The target is methylmalonyl-CoA epimerase from Bacillota, an enzyme that interconverts the two epimers of methylmalonyl-CoA.

Target sequence: MFKVLGVDHIGIAVNDLDEVGKFWTEQIGIPCTGKEVVAEQKVETSFNPTPNGSEIELLAATDPTSPIAKFIEKNGGRGGIQHIALRVDNIENAIADLMAKGVKMIDEKPRYGAGGARIAFLHPKATHGVLLEICEHEDR

The binder is a helical miniprotein of 86 residues, which starts as: GLSESDRLYVESFRAAVEAGDEAALTTHAMYLFQIFGEGPTEADLDRLARMFSDYLSDPESREIMRRLAEKFDIEEEFEEIIRRID

Modelled complex:
């Protein structure tokens, strides 16, 4: 069994990380606390935490084969919400429990994502079309 | 015609399969998972058939891809793509 602790982050695909980042920082008021290139996922990510702990995660493609580039292309050249991540108390238990319930996983074992979090994606057929991530942070 | 973006995607997908690079393969397949999870349109299926037509014309590649489709629970979508190629 596992518990959902909250929304960890909302991943937003963007055409220009700096331009969109300025909107979130200067107009919305959520500062960027860092950026990271996640080479395995072919994305550059900026982290924009909100005061209650949930994060706006901006995602720019590093090359045309990136899932982010393909997402934007399918979306008519526009960015948008690409995935939602839920923070869980124990990712191994979450994966095992979801699989035992018949939920198809993209990742049947945790892998590392942005910021060193341990993550796993659910298969969109199981989530009715939402690209849904579960993640665990060291601090729970 | 097939866009440059589509050609690069298929080439990267083929490279990940040939190298046995599971992480790269999963990364490239995310695009397909979103298409199939949302219910692919006729245009989606036609584009995918055009993209993968040359790759899936090879029987060995086709069998590898069939096994991957089974693993990822997209066999029905795979067979629909094959029907559009054949």
């Amino acid at each position: 069994m596992f518990k959902v602790l909250g929304v960890d982050h909302i991943g937003i695909a963007v055409n220009d990380l700096d331009e969109v980042g300025k909107f979130w920082t200067e107009q919305i008021g959520i500062p960027c606390t860092g950026k990271e290139v996640v080479a395995e996922q072919k994305v550059e990510t900026s982290f924009n935490p909100t005061p209650n702990g949930s994060e706006i995660e901006l995602l720019a493609a590093t090359d045309p084969t990136s899932p982010i580039a393909k997402f934007i292309e399918k979306n008519g050249g526009r960015g948008g919400i690409q995935h939602i991540a839920l923070r869980v108390d124990n990712i191994e238990n979450a994966i095992a429990d979801l699989m035992a319930k018949g939920v198809k996983m993209i990742d049947e074992k945790p892998r590392y994502g942005a910021g060193g979090a341990r993550i796993a994606f659910l298969h969109p057929k199981a989530t009715h079309g939402v690209l849904l991530e579960i993640c665990e942070h060291e601090d729970r | 015609g097939l866009s440059e973006s589509d050609r690069l995607y298929v080439e990267s997908f083929r490279a990940a399969v040939e190298a046995g690079d599971e992480a790269a393969l999963t990364t490239h397949a995310m695009y397909l998972f979103q298409i199939f999870g949302e219910g692919p349109t006729e245009a989606d299926l036609d584009r995918l058939a055009r993209m993968f037509s040359d790759y899936l014309s090879d029987p060995e590649s086709r069998e590898i891809m069939r096994r991957l489709a089974e693993k990822f629970d997209i066999e029905e979508e795979f067979e629909e793509i094959i029907r559009r190629i054949d």

The site on the target combines nonpolar residues (P67, I106, F121, P124 and L131) with many lysines (K42, K70, K74, K104 and K125) and the acidic E40 and E73. All structures and binding changes here come from computation, and none from laboratory measurement. Each design is made from the running best, initially the starting binder, and compared with it.

## Design 1: S5P + D44Q

Problem: What happens with S5P + D44Q, in helices 1 and 3 of the binder?

Solution: Predicted binding is weaker, so the pair is dropped. Binder S5 hydrogen-bonds to target K70 and binder D44 forms a salt bridge with target K74, whereas the variant cannot be placed reliably. Proline removes a hydroxyl and may disturb the helix, while glutamine removes a charge. Either could be responsible.

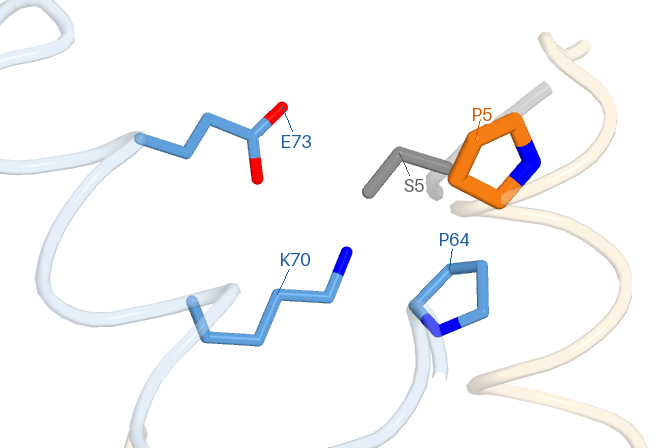
S5P near target P64, K70 and E73, with the old side chain in gray, the new one in orange and target residues in blue. Dashes in these pictures mark polar contacts in a single prediction; the discussion ignores those that don't recur across predictions.

## Design 2: F33L + F36L

Problem: How does the binder respond when F33L + F36L removes two rings from helix 2?

Solution: Expected affinity is about the same, and neither substitution is kept. Like F33, binder L33 rests against target I106 and P124, and it also reaches H123. Position 36 only grazes target K125 in either form. Neither ring appears essential when another hydrophobic side chain replaces it.

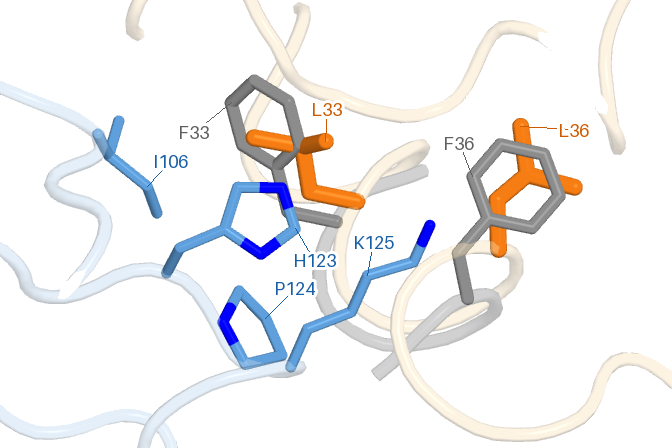
F33L + F36L beside target I106, H123, P124 and K125.

## Design 3: Y31E

Problem: What follows when Y31E puts an acid in helix 2?

Solution: The substitution is predicted to impair binding and is discarded. Binder Y31 lies against target K70 and K74, and with glutamate the binding arrangement becomes uncertain. An acid might seem a natural partner, but lysines also have long hydrocarbon stems, which a broad ring may cover better.

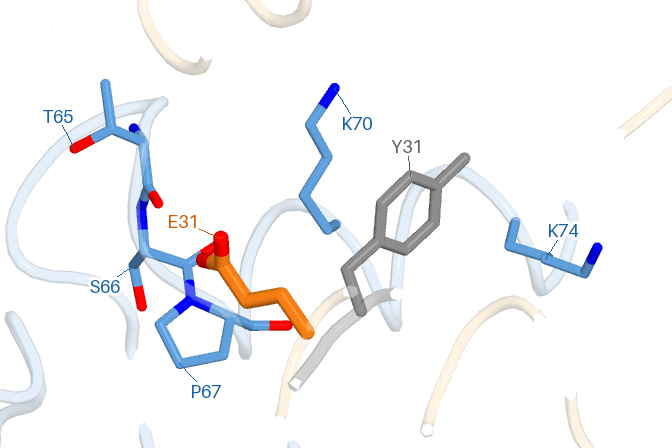
Y31E with target T65, S66, P67, K70 and K74.

## Design 4: D6L + Y31R

Problem: How does D6L + Y31R, in helices 1 and 2, compare?

Solution: This is expected to be a much weaker binder, and the running best stands. The pair removes binder D6, which forms a salt bridge with target K70 despite sitting near E73, and the ring that meets K70 and K74. No dependable complex emerges. Arginine may be repelled by those lysines, though the two effects cannot be separated.

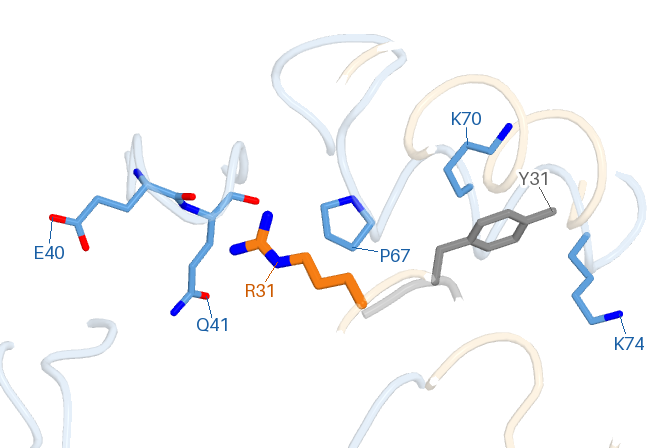
Y31R laid onto the earlier design's pose, near target E40, Q41, P67, K70 and K74.

## Design 5: E38Q

Problem: What does E38Q do by turning an acid in helix 2 into an amide?

Solution: Predicted binding is essentially unchanged, so E38 stays. Both side chains sit against target G129, and glutamine, which can donate hydrogen bonds, adds one to its backbone. That extra bond brings no evident advantage here.

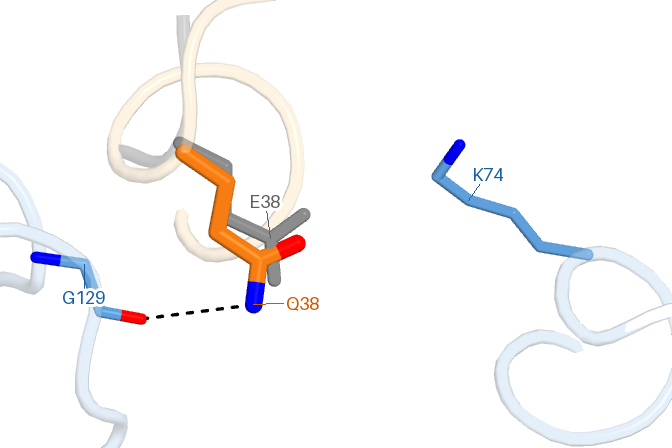
E38Q with target K74 and G129.

## Design 6: H28D + L45F

Problem: What is the effect of H28D + L45F, in helices 2 and 3?

Solution: The pair is expected to enhance affinity greatly and becomes the running best. Binder H28 touches and hydrogen-bonds to target K42, whereas D28 forms a salt bridge with it. That lysine also gains a hydrogen bond from binder S12 and contact with binder T27. Position 45 has no lasting target contact before or after. Charge pairing is the likeliest explanation, but an indirect contribution from F45 cannot be excluded.

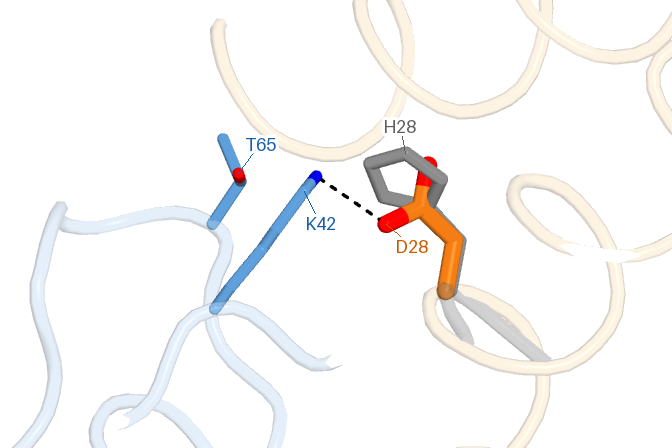
H28D beside target K42 and T65.

## Design 7: Y31F

Problem: What happens when Y31F removes the tyrosine's hydroxyl?

Solution: The substitution is computed to be neutral, and Y31 is retained. Phenylalanine lies along target K70 and K74 as tyrosine does, suggesting that the ring matters more than the hydroxyl.

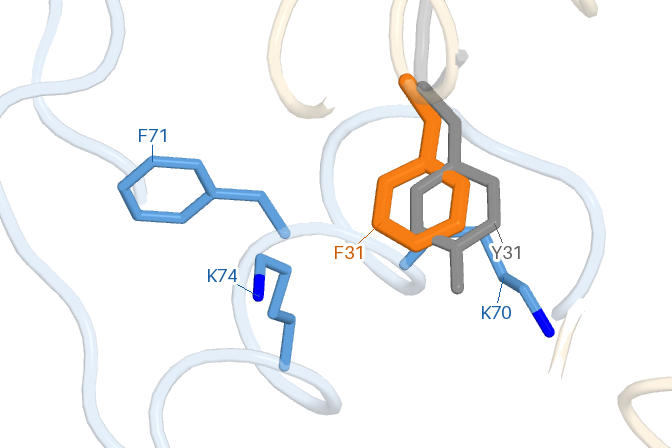
Y31F with target K70, F71 and K74.

## Design 8: Y31N + I35E

Problem: How does a more polar helix 2, carrying Y31N + I35E, fare?

Solution: Predicted binding is far weaker, and the pair is rejected. Binder Y31 contacts target K70 and K74, and binder I35 also leans on K74. The variant has no trustworthy placement. As in design 3, polar groups seem a poor exchange for nonpolar surface beside these lysines, although neither substitution is tested alone.

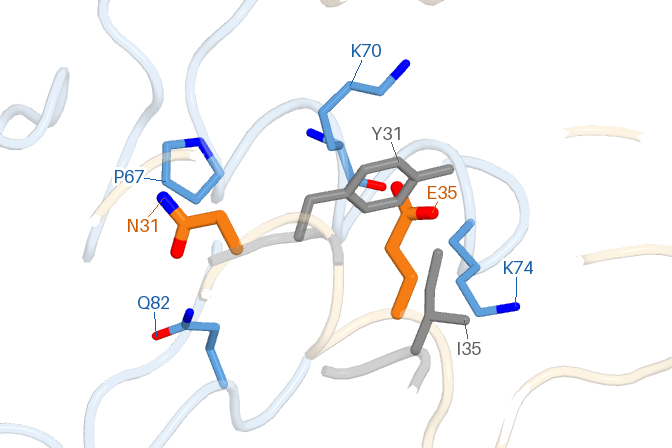
Y31N + I35E laid onto the earlier design's pose, with target P67, K70, K74 and Q82.

## Design 9: E38Y + D73N

Problem: What comes of E38Y + D73N, in helix 2 and the loop after helix 4?

Solution: The pair is expected to reduce affinity and is not kept. Binder E38 only brushes target G129 in the running best, while Y38 meets it more fully and hydrogen-bonds to its backbone. Binder N73 preserves the contact with target K104 and the backbone hydrogen bond to K125. These contacts do not explain the decline, though losing two negative charges near a lysine-rich site might.

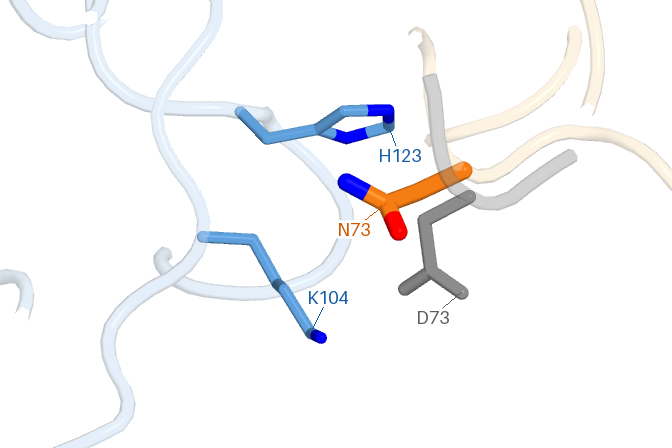
D73N near target K104 and H123.

## Design 10: S12L

Problem: What does the larger, nonpolar side chain of S12L do in helix 1?

Solution: It is computed to be strongly unfavorable, so serine stays. Leucine still touches target T65 but cannot make serine's hydrogen bond to target K42. Binder T27 gains a hydrogen bond to target R111 but loses contact with K42. Binder S5 loses its hydrogen bond to target E73, and binder A23 parts from target E40. The added bulk may shift the binder as well as depriving K42 of a partner.

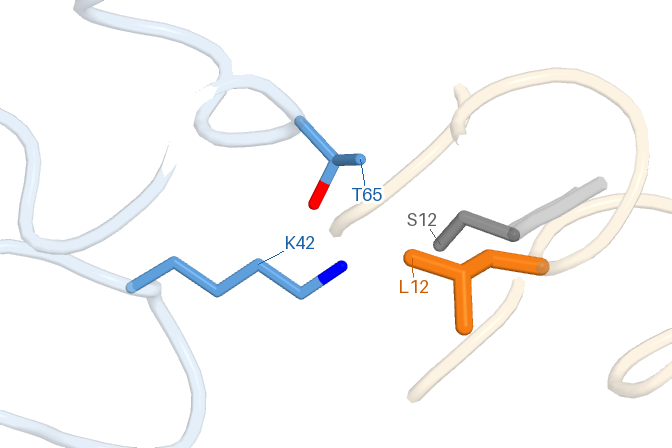
S12L beside target K42 and T65.

## Design 11: L8V + I74R

Problem: How does L8V + I74R, in helices 1 and 5, turn out?

Solution: The pair is predicted to impair binding severely and is dropped. Binder L8 only skims target P64 and T65, as binder I74 does target H123 and K125, yet the variant's position is unresolved. Such faint contacts explain little. Valine may weaken its helix, or arginine may disturb the fold or repel K125.

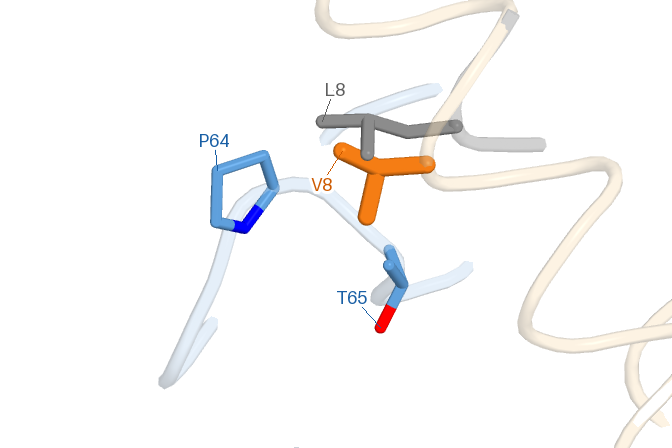
L8V near target P64 and T65.

## Design 12: E38Q

Problem: What does E38Q do in a binder that now carries H28D + L45F?

Solution: Predicted binding is stronger, making this the running best. The marginal contact of binder E38 with target G129 becomes a fuller one with Q38. A neutral amide may settle against this loop more easily than an acid. Comparison with design 5 suggests that its value depends on the rest of the binder.

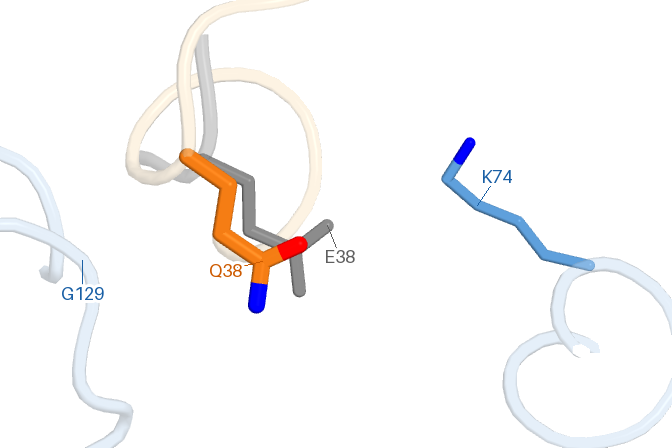
E38Q near target K74 and G129.

## Design 13: Y31F

Problem: With Q38 in place, what is the effect of Y31F?

Solution: Expected affinity holds level, and the running best is unchanged. Binder F31 keeps the tyrosine's contacts with target K70 and K74 and adds P67, but the two rings still appear interchangeable.

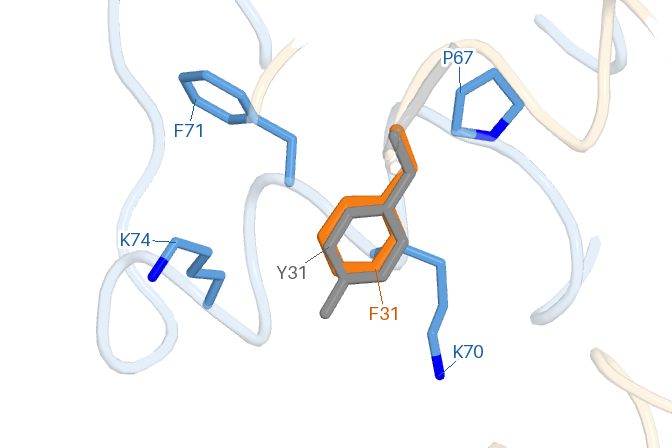
Y31F among target P67, K70, F71 and K74.

## Design 14: L2V

Problem: What follows from L2V, in the loop at the binder's N-terminus?

Solution: Predicted binding is about the same, and L2 stays. Neither side chain makes a persistent contact with the target, which probably explains why this conservative swap is tolerated.

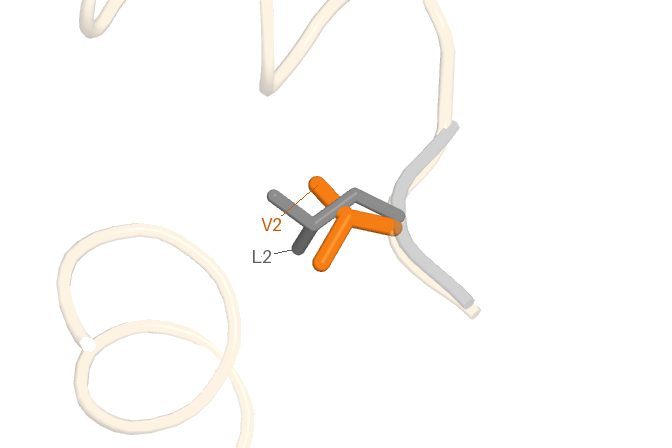
L2V, with no target residue close enough to be drawn.

## Design 15: I35L

Problem: What happens when I35L moves a side-chain branch in helix 2?

Solution: This is expected to be a stronger binder, and it becomes the running best. Binder L35 makes less contact with target K74 than I35 does, while neighboring Q34 gains contact with target F71 and loses a hydrogen bond to target Q82. These mixed changes give no clear explanation. Leucine's greater preference for helices may contribute.

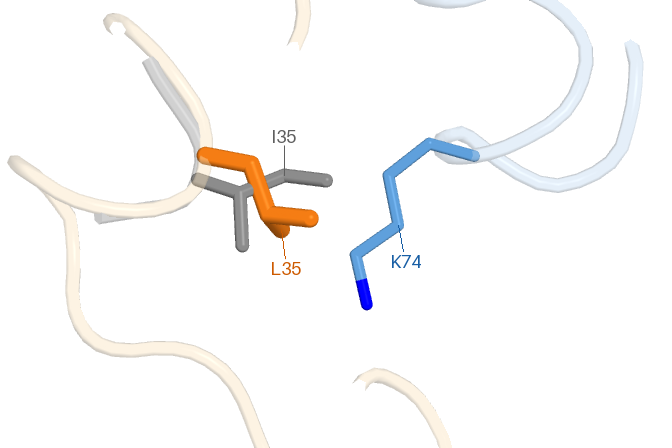
I35L beside target K74.

## Design 16: Y31F + I64T

Problem: How does Y31F + I64T, in helices 2 and 4, compare?

Solution: The pair is computed to make little difference and is not carried forward. Binder F31 adds target F71 to the tyrosine's contacts with P67, K70 and K74, as suits a nonpolar ring. Neither I64 nor T64 engages the target consistently.

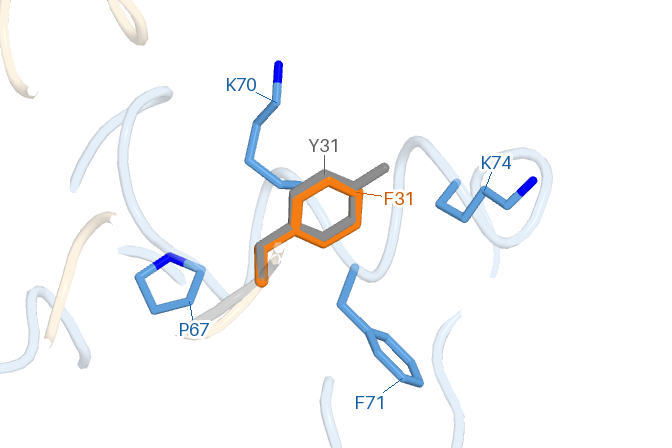
Y31F with target P67, K70, F71 and K74.

## Design 17: Y31F

Problem: What does Y31F do alone in the binder carrying L35?

Solution: Predicted binding is similar, so Y31 remains. Phenylalanine again reaches target F71 as well as P67, K70 and K74. This suggests that I64T is not masking a benefit from F31 in design 16.

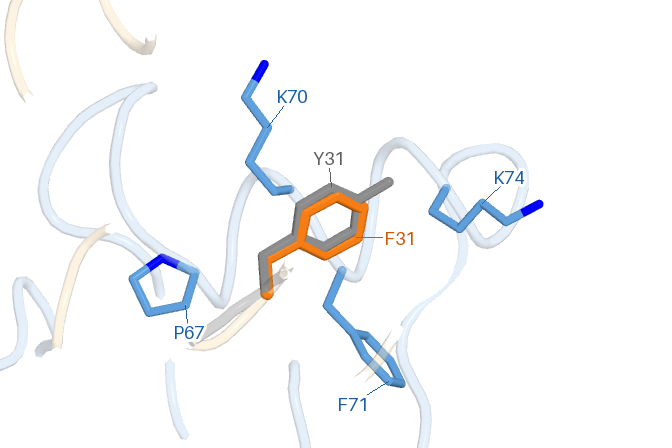
Y31F near target P67, K70, F71 and K74.

## What this target wants from a binder

The best design overall carries H28D + I35L + E38Q + L45F. Its interface is modelled with confidence, and it is predicted to bind far more strongly than the starting binder.

Final sequence: GLSESDRLYVESFRAAVEAGDEAALTTDAMYLFQLFGQGPTEADFDRLARMFSDYLSDPESREIMRRLAEKFDIEEEFEEIIRRID

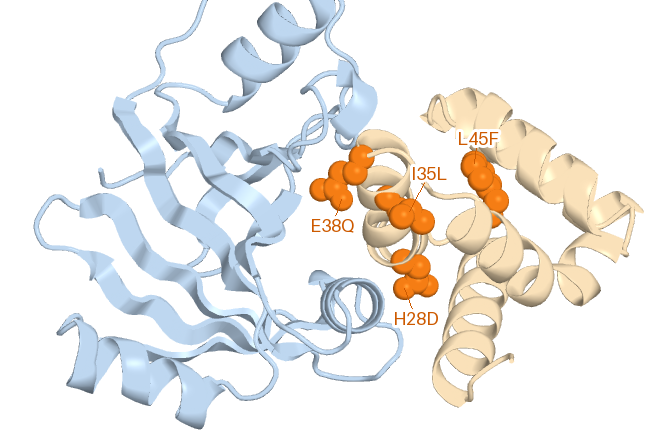
The whole final complex, with the target in pale blue, the binder in pale orange and side chains that differ from the start as orange spheres.

Binder helix 2 carries much of the modelled interface. Its M30 covers target P67, I106, F121 and L131, with T27 and Q34 adding hydrogen bonds to the target backbone, though none of these three is varied. Around them, binder D6, D44, R47 and E77 form salt bridges with target K70, K74, E73 and K125, respectively.

The predictions favor an acid at binder position 28 and a small hydrogen-bonding residue at 12, both facing target K42, with the caveat that D28 is only tested alongside F45. They also favor an aromatic ring at 31, either tyrosine or phenylalanine, leucine at 35 and, once D28 and F45 are present, glutamine at 38. Position 33 accepts phenylalanine or leucine against target I106 and P124.

The predictions argue against leucine at 12 and against charged or small polar residues at 31. Less directly, the paired substitutions caution against removing the acids at 6, 44 and 73, or assuming that lightly contacting positions such as 8 and 74 are free to change. On this lysine-rich site, the favored binder offers both acids for the lysines' charged tips and nonpolar surface for their stems.